Side-chain choices for a minibinder against a phage head-tail adapter protein

This site asks a binder to cover an oily surface while accommodating the charges around it. The target, a phage head-tail adapter protein from Hyphomicrobiales, presents leucine, isoleucine and phenylalanine along a helix, beside strands bearing valine and alanine, with arginines and acidic residues nearby. Nothing here has been assayed: the structures and all effects on binding are a model's predictions.

Target sequence: MTARVFAPLPRILTRTFRETAPAVWLRHRDDGSTASDELVVRFHQATEEVDADGFVQQSGKPTAVCAKADALRLEPSRASGKAEAIFRNDGRDELIIDGRSYDVESCSHDGYGLLTLKLIG

Starting binder, a 71-residue design with three helices: HNPMTKEELKEIKKLIKEFFKEAKELYEKGMPPEKAIELAFFDFLNKAAAKGLLKYRREEIEMLMEEGENQ

The two are predicted to dock like this:
Amino acid sequence: MTARVFAPLPRILTRTFRETAPAVWLRHRDDGSTASDELVVRFHQATEEVDADGFVQQSGKPTAVCAKADALRLEPSRASGKAEAIFRNDGRDELIIDGRSYDVESCSHDGYGLLTLKLIG
Amino acid sequence: HNPMTKEELKEIKKLIKEFFKEAKELYEKGMPPEKAIELAFFDFLNKAAAKGLLKYRREEIEMLMEEGENQ
């Protein structure tokens, strides 16, 4: 067995495959052009929960996780800004996942190269 | 589902070797193991997707990854 440092590997692989989706990252650029690229994300939909009164509630917003390096490979012009600005929250960046289009509400960076996107759909 | 061709299998095994190398390098630079694995795996997934290698093959790829860990 490879060094025990990778003991989480089966759990990480199972989670990542279960939650991954091919996204289309649609970008409206400042010059009026549009770019579209495939980006693999880990996608977590808002879950439905039944509250104590029997009503269906959503437990949170949809989220997507991707690698900062993958986003910058697809859109190198954004490398000069903060990681939290790589996905814009002004409606000019969209993710299309499972046939639904989402706008980006916020982008956060974990300090290690993963971006977490809160989505509006 | 069709099995992978010989060429697809060779390319996937190459990408898997690169995944473990990258994850190890990230860990040695101080990244927590779970982050190192997840980051390297995103890179693997995007490379494999770009080559058309992920179509309906996720379970096979997971098995090959587990075999590669034991190398």

Each mutant is compared with the template, meaning the best design so far, which at first is the starting binder. Every change is made in the binder.

The first mutant changes alanine 49 to asparagine, in the second helix, and the modelled interaction gets stronger. Alanine only grazes target Val40. Asparagine rests against it and hydrogen-bonds to target Glu38, so the gain probably comes from a longer, polar side chain reaching this strand. Asn49 joins the template.

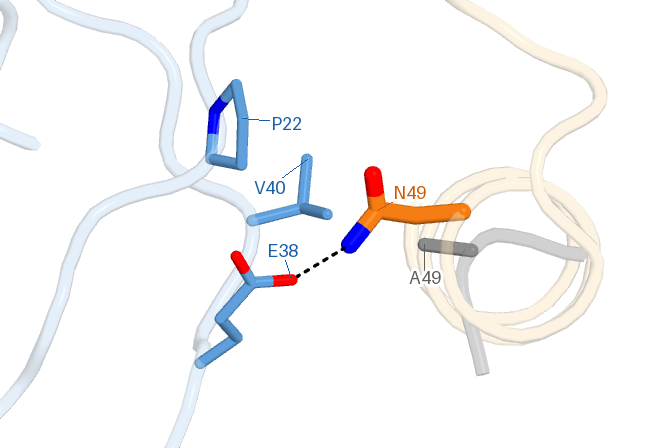
Alanine 49 to asparagine, with the old side chain gray, the new one orange, and target Pro22, Glu38 and Val40 blue. Each close-up shows one of several predicted models, with close polar atoms joined by dashes; the text follows the consensus of the predictions, so the two can differ.

Changing proline 33 to tryptophan and leucine 39 to tryptophan, both in the second helix, makes the modelled interaction much weaker. In the template, Pro33 touches target Val5, and Leu39 lies against target Gly113 and Leu114. The mutant cannot be placed reliably on the target, so its contacts are unknown. Crowding by the large rings is plausible, but neither change can be singled out.

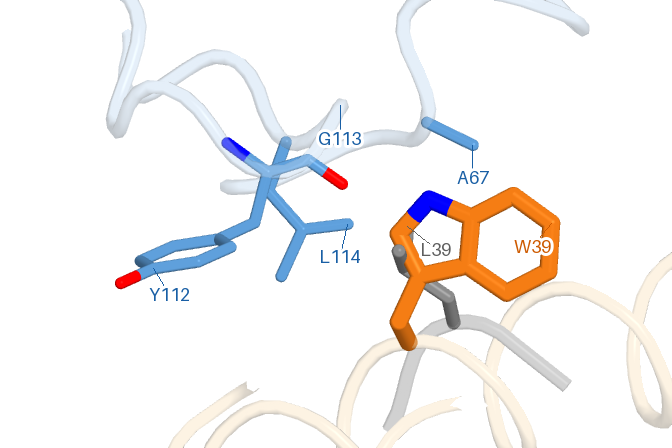
Leucine 39 to tryptophan, with target Ala67, Tyr112, Gly113 and Leu114.

With aspartate 43 to glutamate and methionine 65 to tyrosine, the modelled interaction stays about the same. Asp43 sits near the like charge of target Asp70, while glutamate makes only glancing contact there. In the third helix, Tyr65 meets target Leu13 as methionine does, and binder Arg58 loses its hydrogen bond to target Thr20. Neither change is kept.

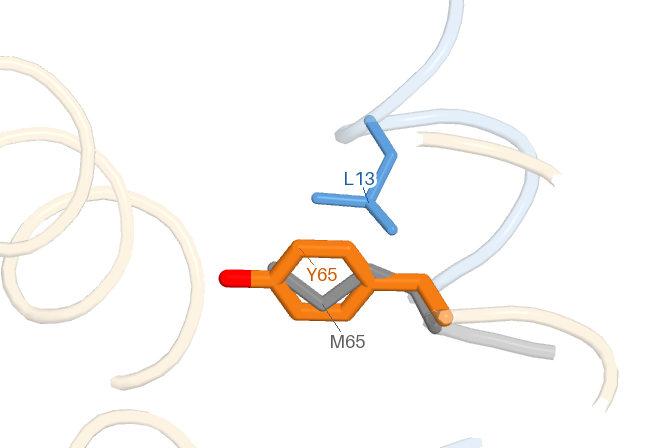
Methionine 65 to tyrosine, beside target Leu13.

Leucine 45 to isoleucine, paired with glutamine 71 to tyrosine, leaves the modelled interaction essentially unchanged. From the second helix, Leu45 spans target Phe17, Thr20 and Val40, whereas isoleucine reaches only Val40. At the binder's tail, a backbone hydrogen bond to target Met1 disappears, and tyrosine finds no lasting partner. New contacts elsewhere, including binder Phe42 with target Val40, may offset these losses. The template stands.

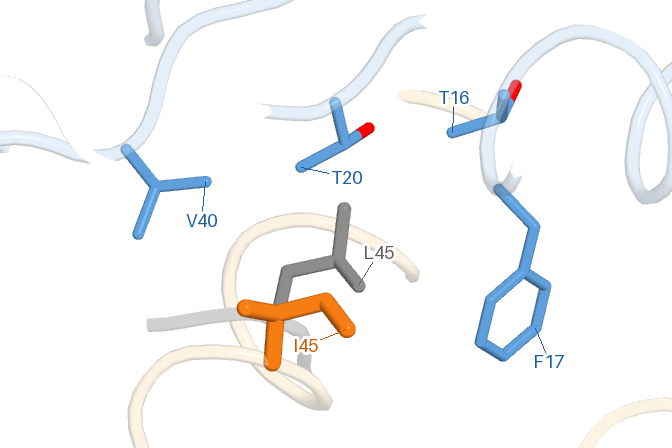
Leucine 45 to isoleucine, with target Thr16, Phe17, Thr20 and Val40.

Changing isoleucine 37 to leucine makes no appreciable difference to the modelled interaction. This second-helix position keeps target Phe6 and Leu9 but gives up Pro8 and Ile12. The patch seems to tolerate different branching in an aliphatic side chain of equal size. Ile37 remains.

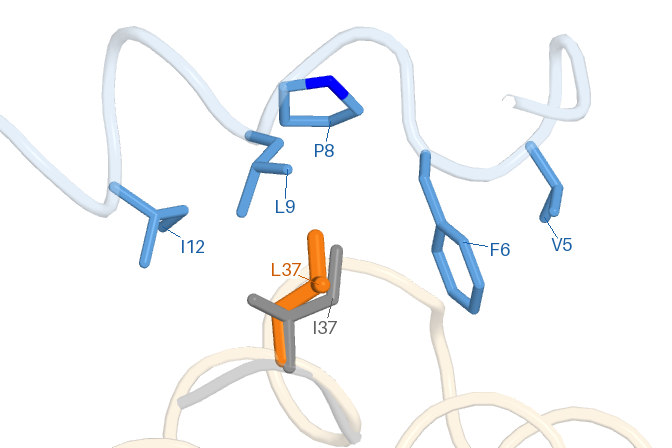
Isoleucine 37 to leucine, with target Phe6, Pro8, Leu9 and Ile12.

When isoleucine 37 to tryptophan accompanies leucine 45 to isoleucine, the modelled interaction gets weaker. Trp37 retains only target Phe6 and Leu9, Ile45 retains only target Val40, and binder Asn46 loses its hydrogen bond to that valine's backbone. Similar losses are tolerated in the two preceding mutants, so the cost may lie in tryptophan's bulk or in thinning both patches at once. The pair is dropped.

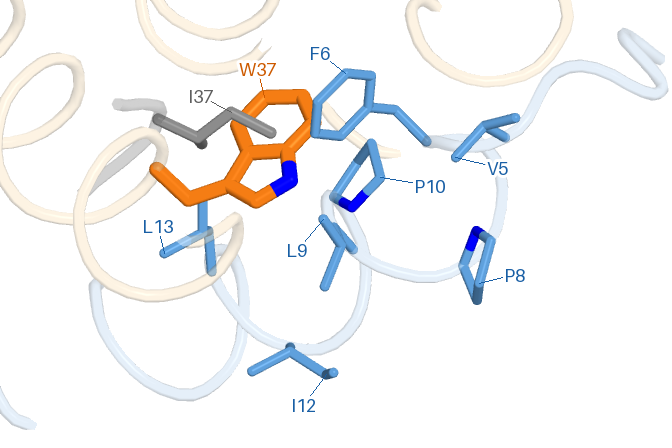
Isoleucine 37 to tryptophan, with target Phe6, Pro8, Leu9, Ile12 and Leu13.

The next mutant combines tyrosine 27 to phenylalanine with glutamate 69 to serine, and the modelled interaction holds about level. Tyr27, in the first helix, touches target Val5, and Glu69, in the third, touches target Phe6 and Leu9. Neither replacement keeps a steady contact, which suggests that these interactions contribute little. The template is retained.

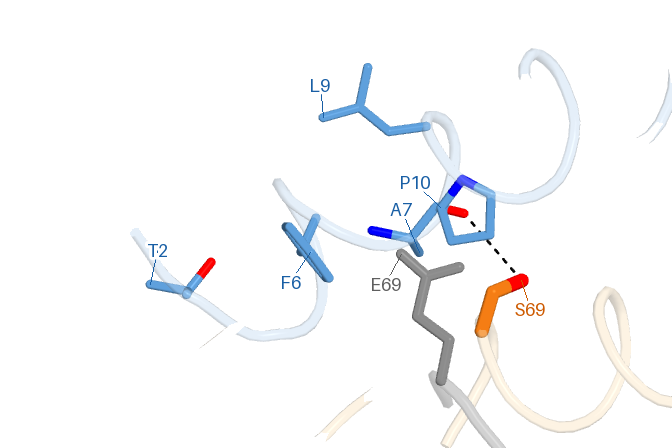
Glutamate 69 to serine, with target Phe6, Leu9 and Pro10.

Phenylalanine 20 to tryptophan, in the first helix, leaves the modelled interaction much as it is. Either ring lies against target Phe6 and Leu9. Nearby, binder Tyr27 and Pro33 pick up target Phe6 while binder Ala23 loses it, so the larger ring appears simply to redistribute the packing. Phe20 stays.

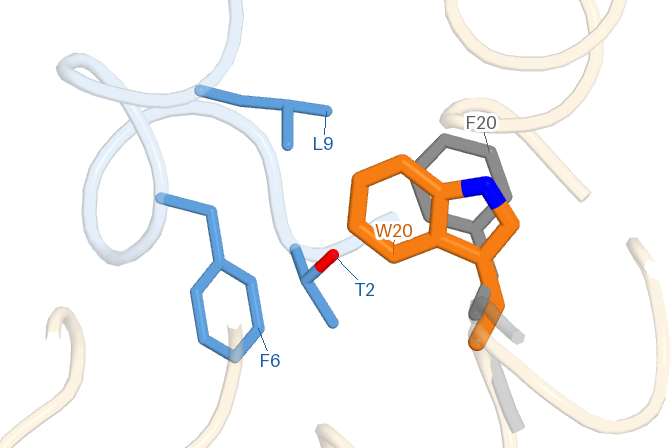
Phenylalanine 20 to tryptophan, with target Thr2, Phe6 and Leu9.

After a change of asparagine 49 to tyrosine, the modelled interaction is about as strong as before. The hydrogen bond to target Glu38 gives way to ring packing across target Pro22, Glu38 and Val40. Broader contact may compensate for the lost bond, implying that reach matters more here than one particular chemistry. The template keeps Asn49.

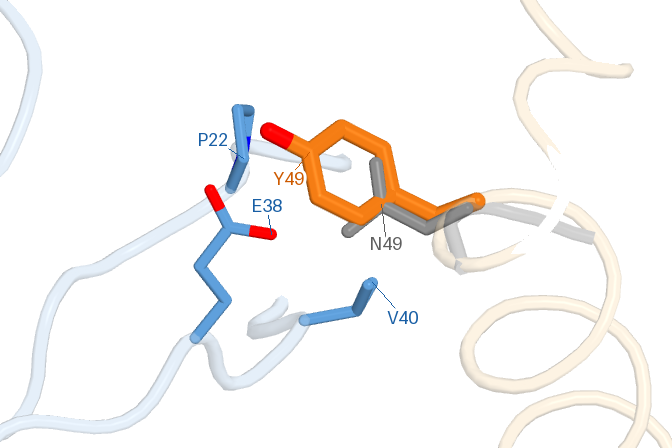
Asparagine 49 to tyrosine, with target Pro22, Glu38 and Val40.

Glutamate 34 to aspartate, together with leucine 45 to phenylalanine, makes the modelled interaction stronger. Early in the second helix, the shorter acid still touches target Ile12 but loses the salt bridge to target Arg11. Phe45 keeps target Thr20 and Val40 and trades Phe17 for Ala21 and Pro22. A flat ring may cover these strand residues more fully, although this mutant alone cannot separate the changes. Both enter the template.

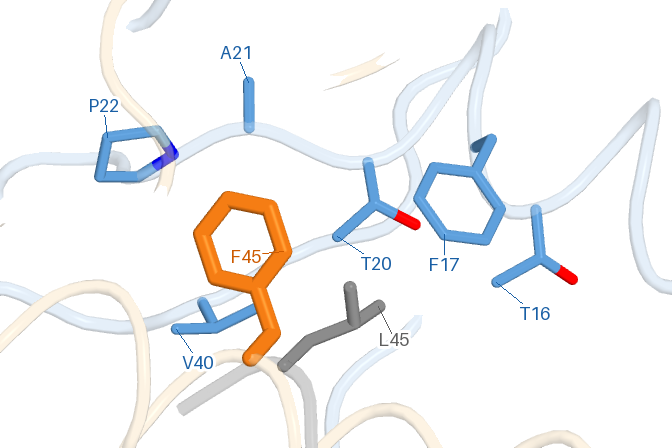
Leucine 45 to phenylalanine, with target Phe17, Thr20, Ala21, Pro22 and Val40.

Changing phenylalanine 45 to leucine, with Asp34 still present, gives a weaker modelled interaction. Leucine regains target Phe17 and holds Val40 but lets go of Thr20, Ala21 and Pro22. This comparison isolates position 45 and shows that phenylalanine itself contributes, probably through its wider coverage of the strand. Phe45 is kept.

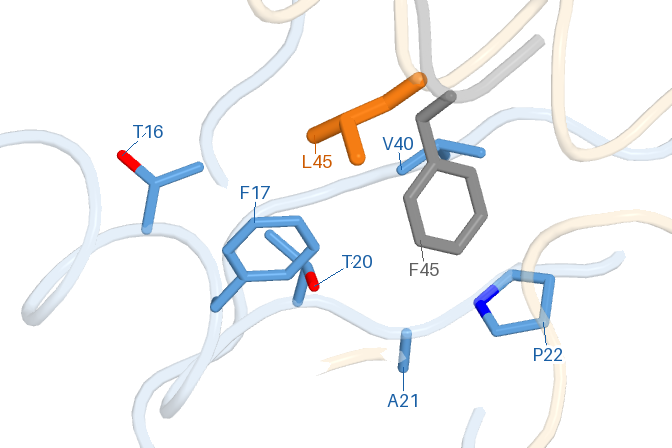
Phenylalanine 45 to leucine, with target Phe17, Thr20, Ala21, Pro22 and Val40.

In the third helix, methionine 65 to isoleucine and asparagine 70 to threonine leave the modelled interaction roughly unchanged. Isoleucine covers target Leu13 and Phe17 just as methionine does, apparently serving the same hydrophobic role. Position 70 merely swaps a faint touch on target Ala3 for one on Arg4. Neither change carries forward.

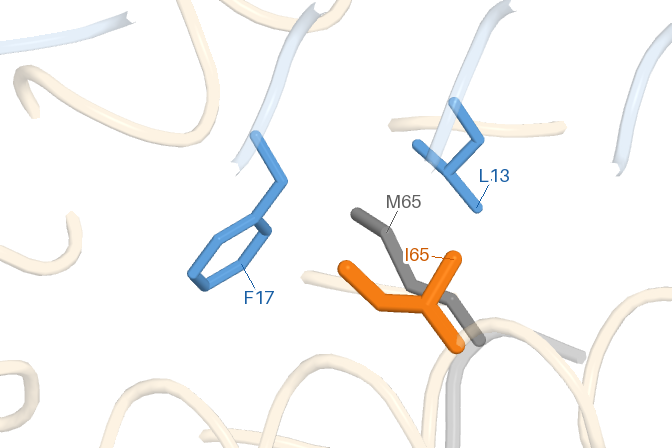
Methionine 65 to isoleucine, with target Leu13 and Phe17.

With lysine 35 to isoleucine and isoleucine 37 to valine, the modelled interaction hardly moves. Position 35, in the second helix, loses its salt bridge to target Asp110 but stays against target Tyr112 and Leu114, hinting that lysine's carbon chain does part of its work. Val37 preserves isoleucine's contacts with target Phe6, Leu9 and Ile12. The template stays as it is.

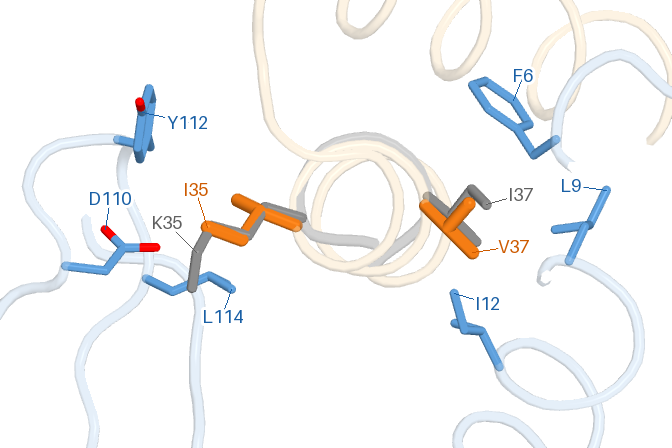
Lysine 35 to isoleucine and isoleucine 37 to valine, with target Phe6, Leu9, Ile12, Asp110, Tyr112 and Leu114.

Midway along the second helix, a change of phenylalanine 41 to leucine yields a stronger modelled interaction. Leucine keeps target Thr16 and Phe17 and loses Thr20, so its own contacts do not explain the gain. However, binder Phe20 and Ile37 now reach target Leu13, and binder Glu38 reaches target Thr16. The smaller side chain may let its neighbours settle against the target helix. Leu41 becomes part of the template.

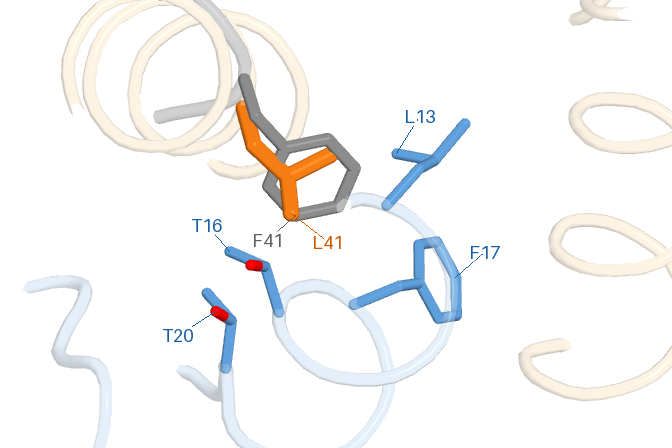
Phenylalanine 41 to leucine, with target Leu13, Thr16, Phe17 and Thr20.

Arginine 58 to valine comes with methionine 65 to phenylalanine, both in the third helix, and the modelled interaction gets far weaker. Arg58 hydrogen-bonds to the target backbone at Phe17 and Thr20, while valine's side chain cannot form such bonds and only leans on Phe17. Phe65 keeps methionine's contacts with target Leu13 and Phe17. The lost hydrogen bonds are a plausible cause, but neither change is tested alone. Both are discarded.

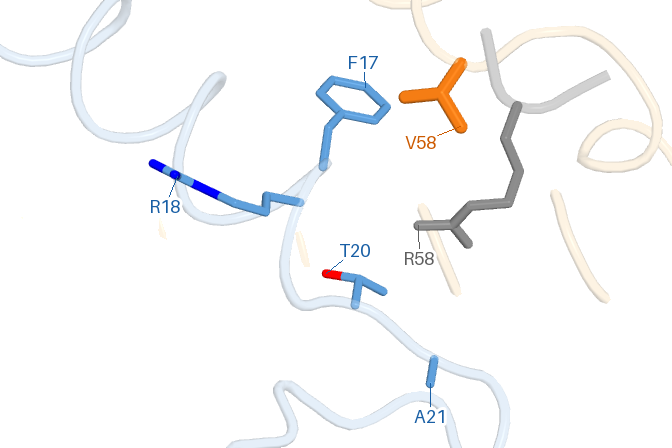
Arginine 58 to valine, with target Phe17, Arg18, Thr20 and Ala21.

Changing phenylalanine 42 to lysine makes the modelled interaction much weaker. From the second helix, the ring nestles among target Thr20, Val40, Arg42, Val65, Cys66, Ala67 and Leu114. Lysine retains only Cys66 and Ala67. It probably leaves this largely nonpolar pocket underfilled while bringing a positive charge near target Arg42. Phe42 remains.

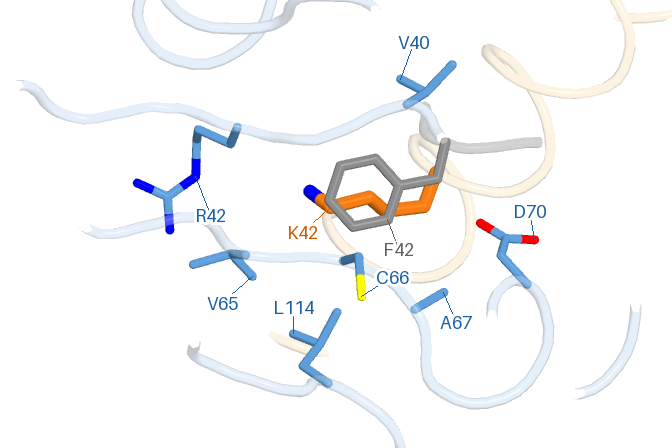
Phenylalanine 42 to lysine, with target Val40, Arg42, Val65, Cys66, Ala67 and Leu114.

The best design overall carries glutamate 34 to aspartate, phenylalanine 41 to leucine, leucine 45 to phenylalanine and alanine 49 to asparagine. Its modelled interaction is far stronger than that of the starting binder, and its interface is predicted with confidence.

Final sequence: HNPMTKEELKEIKKLIKEFFKEAKELYEKGMPPDKAIELALFDFFNKANAKGLLKYRREEIEMLMEEGENQ

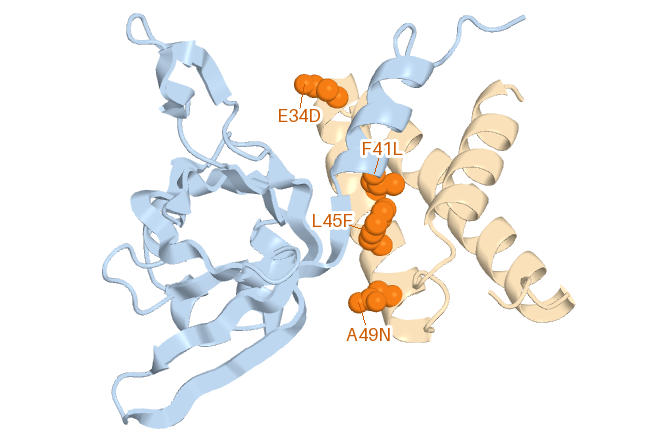
The whole final complex, with the target pale blue, the binder pale orange and the side chains that differ from the start as orange spheres.

For this target, the predictions favor a binder whose second helix carries the interface with side chains sized to each patch. They favor phenylalanine at 42 in the pocket around target Val65 and Ala67, phenylalanine at 45 over the strands, and the smaller leucine at 41 against the target helix. Position 49 does better with a side chain that reaches target Glu38 and Val40, whether asparagine or tyrosine, and position 37 accepts modest aliphatic residues. On the third helix, the favored design keeps Arg58 bonded to the target backbone and a hydrophobic residue at 65.

Binder positions 27, 69, 70 and 71 appear forgiving, as does losing the salt bridge from 34 or 35, though these are changed only in pairs. The predictions argue against lysine at 42 and against three combinations: tryptophans at 33 and 39, tryptophan at 37 with isoleucine at 45, and valine at 58 with phenylalanine at 65.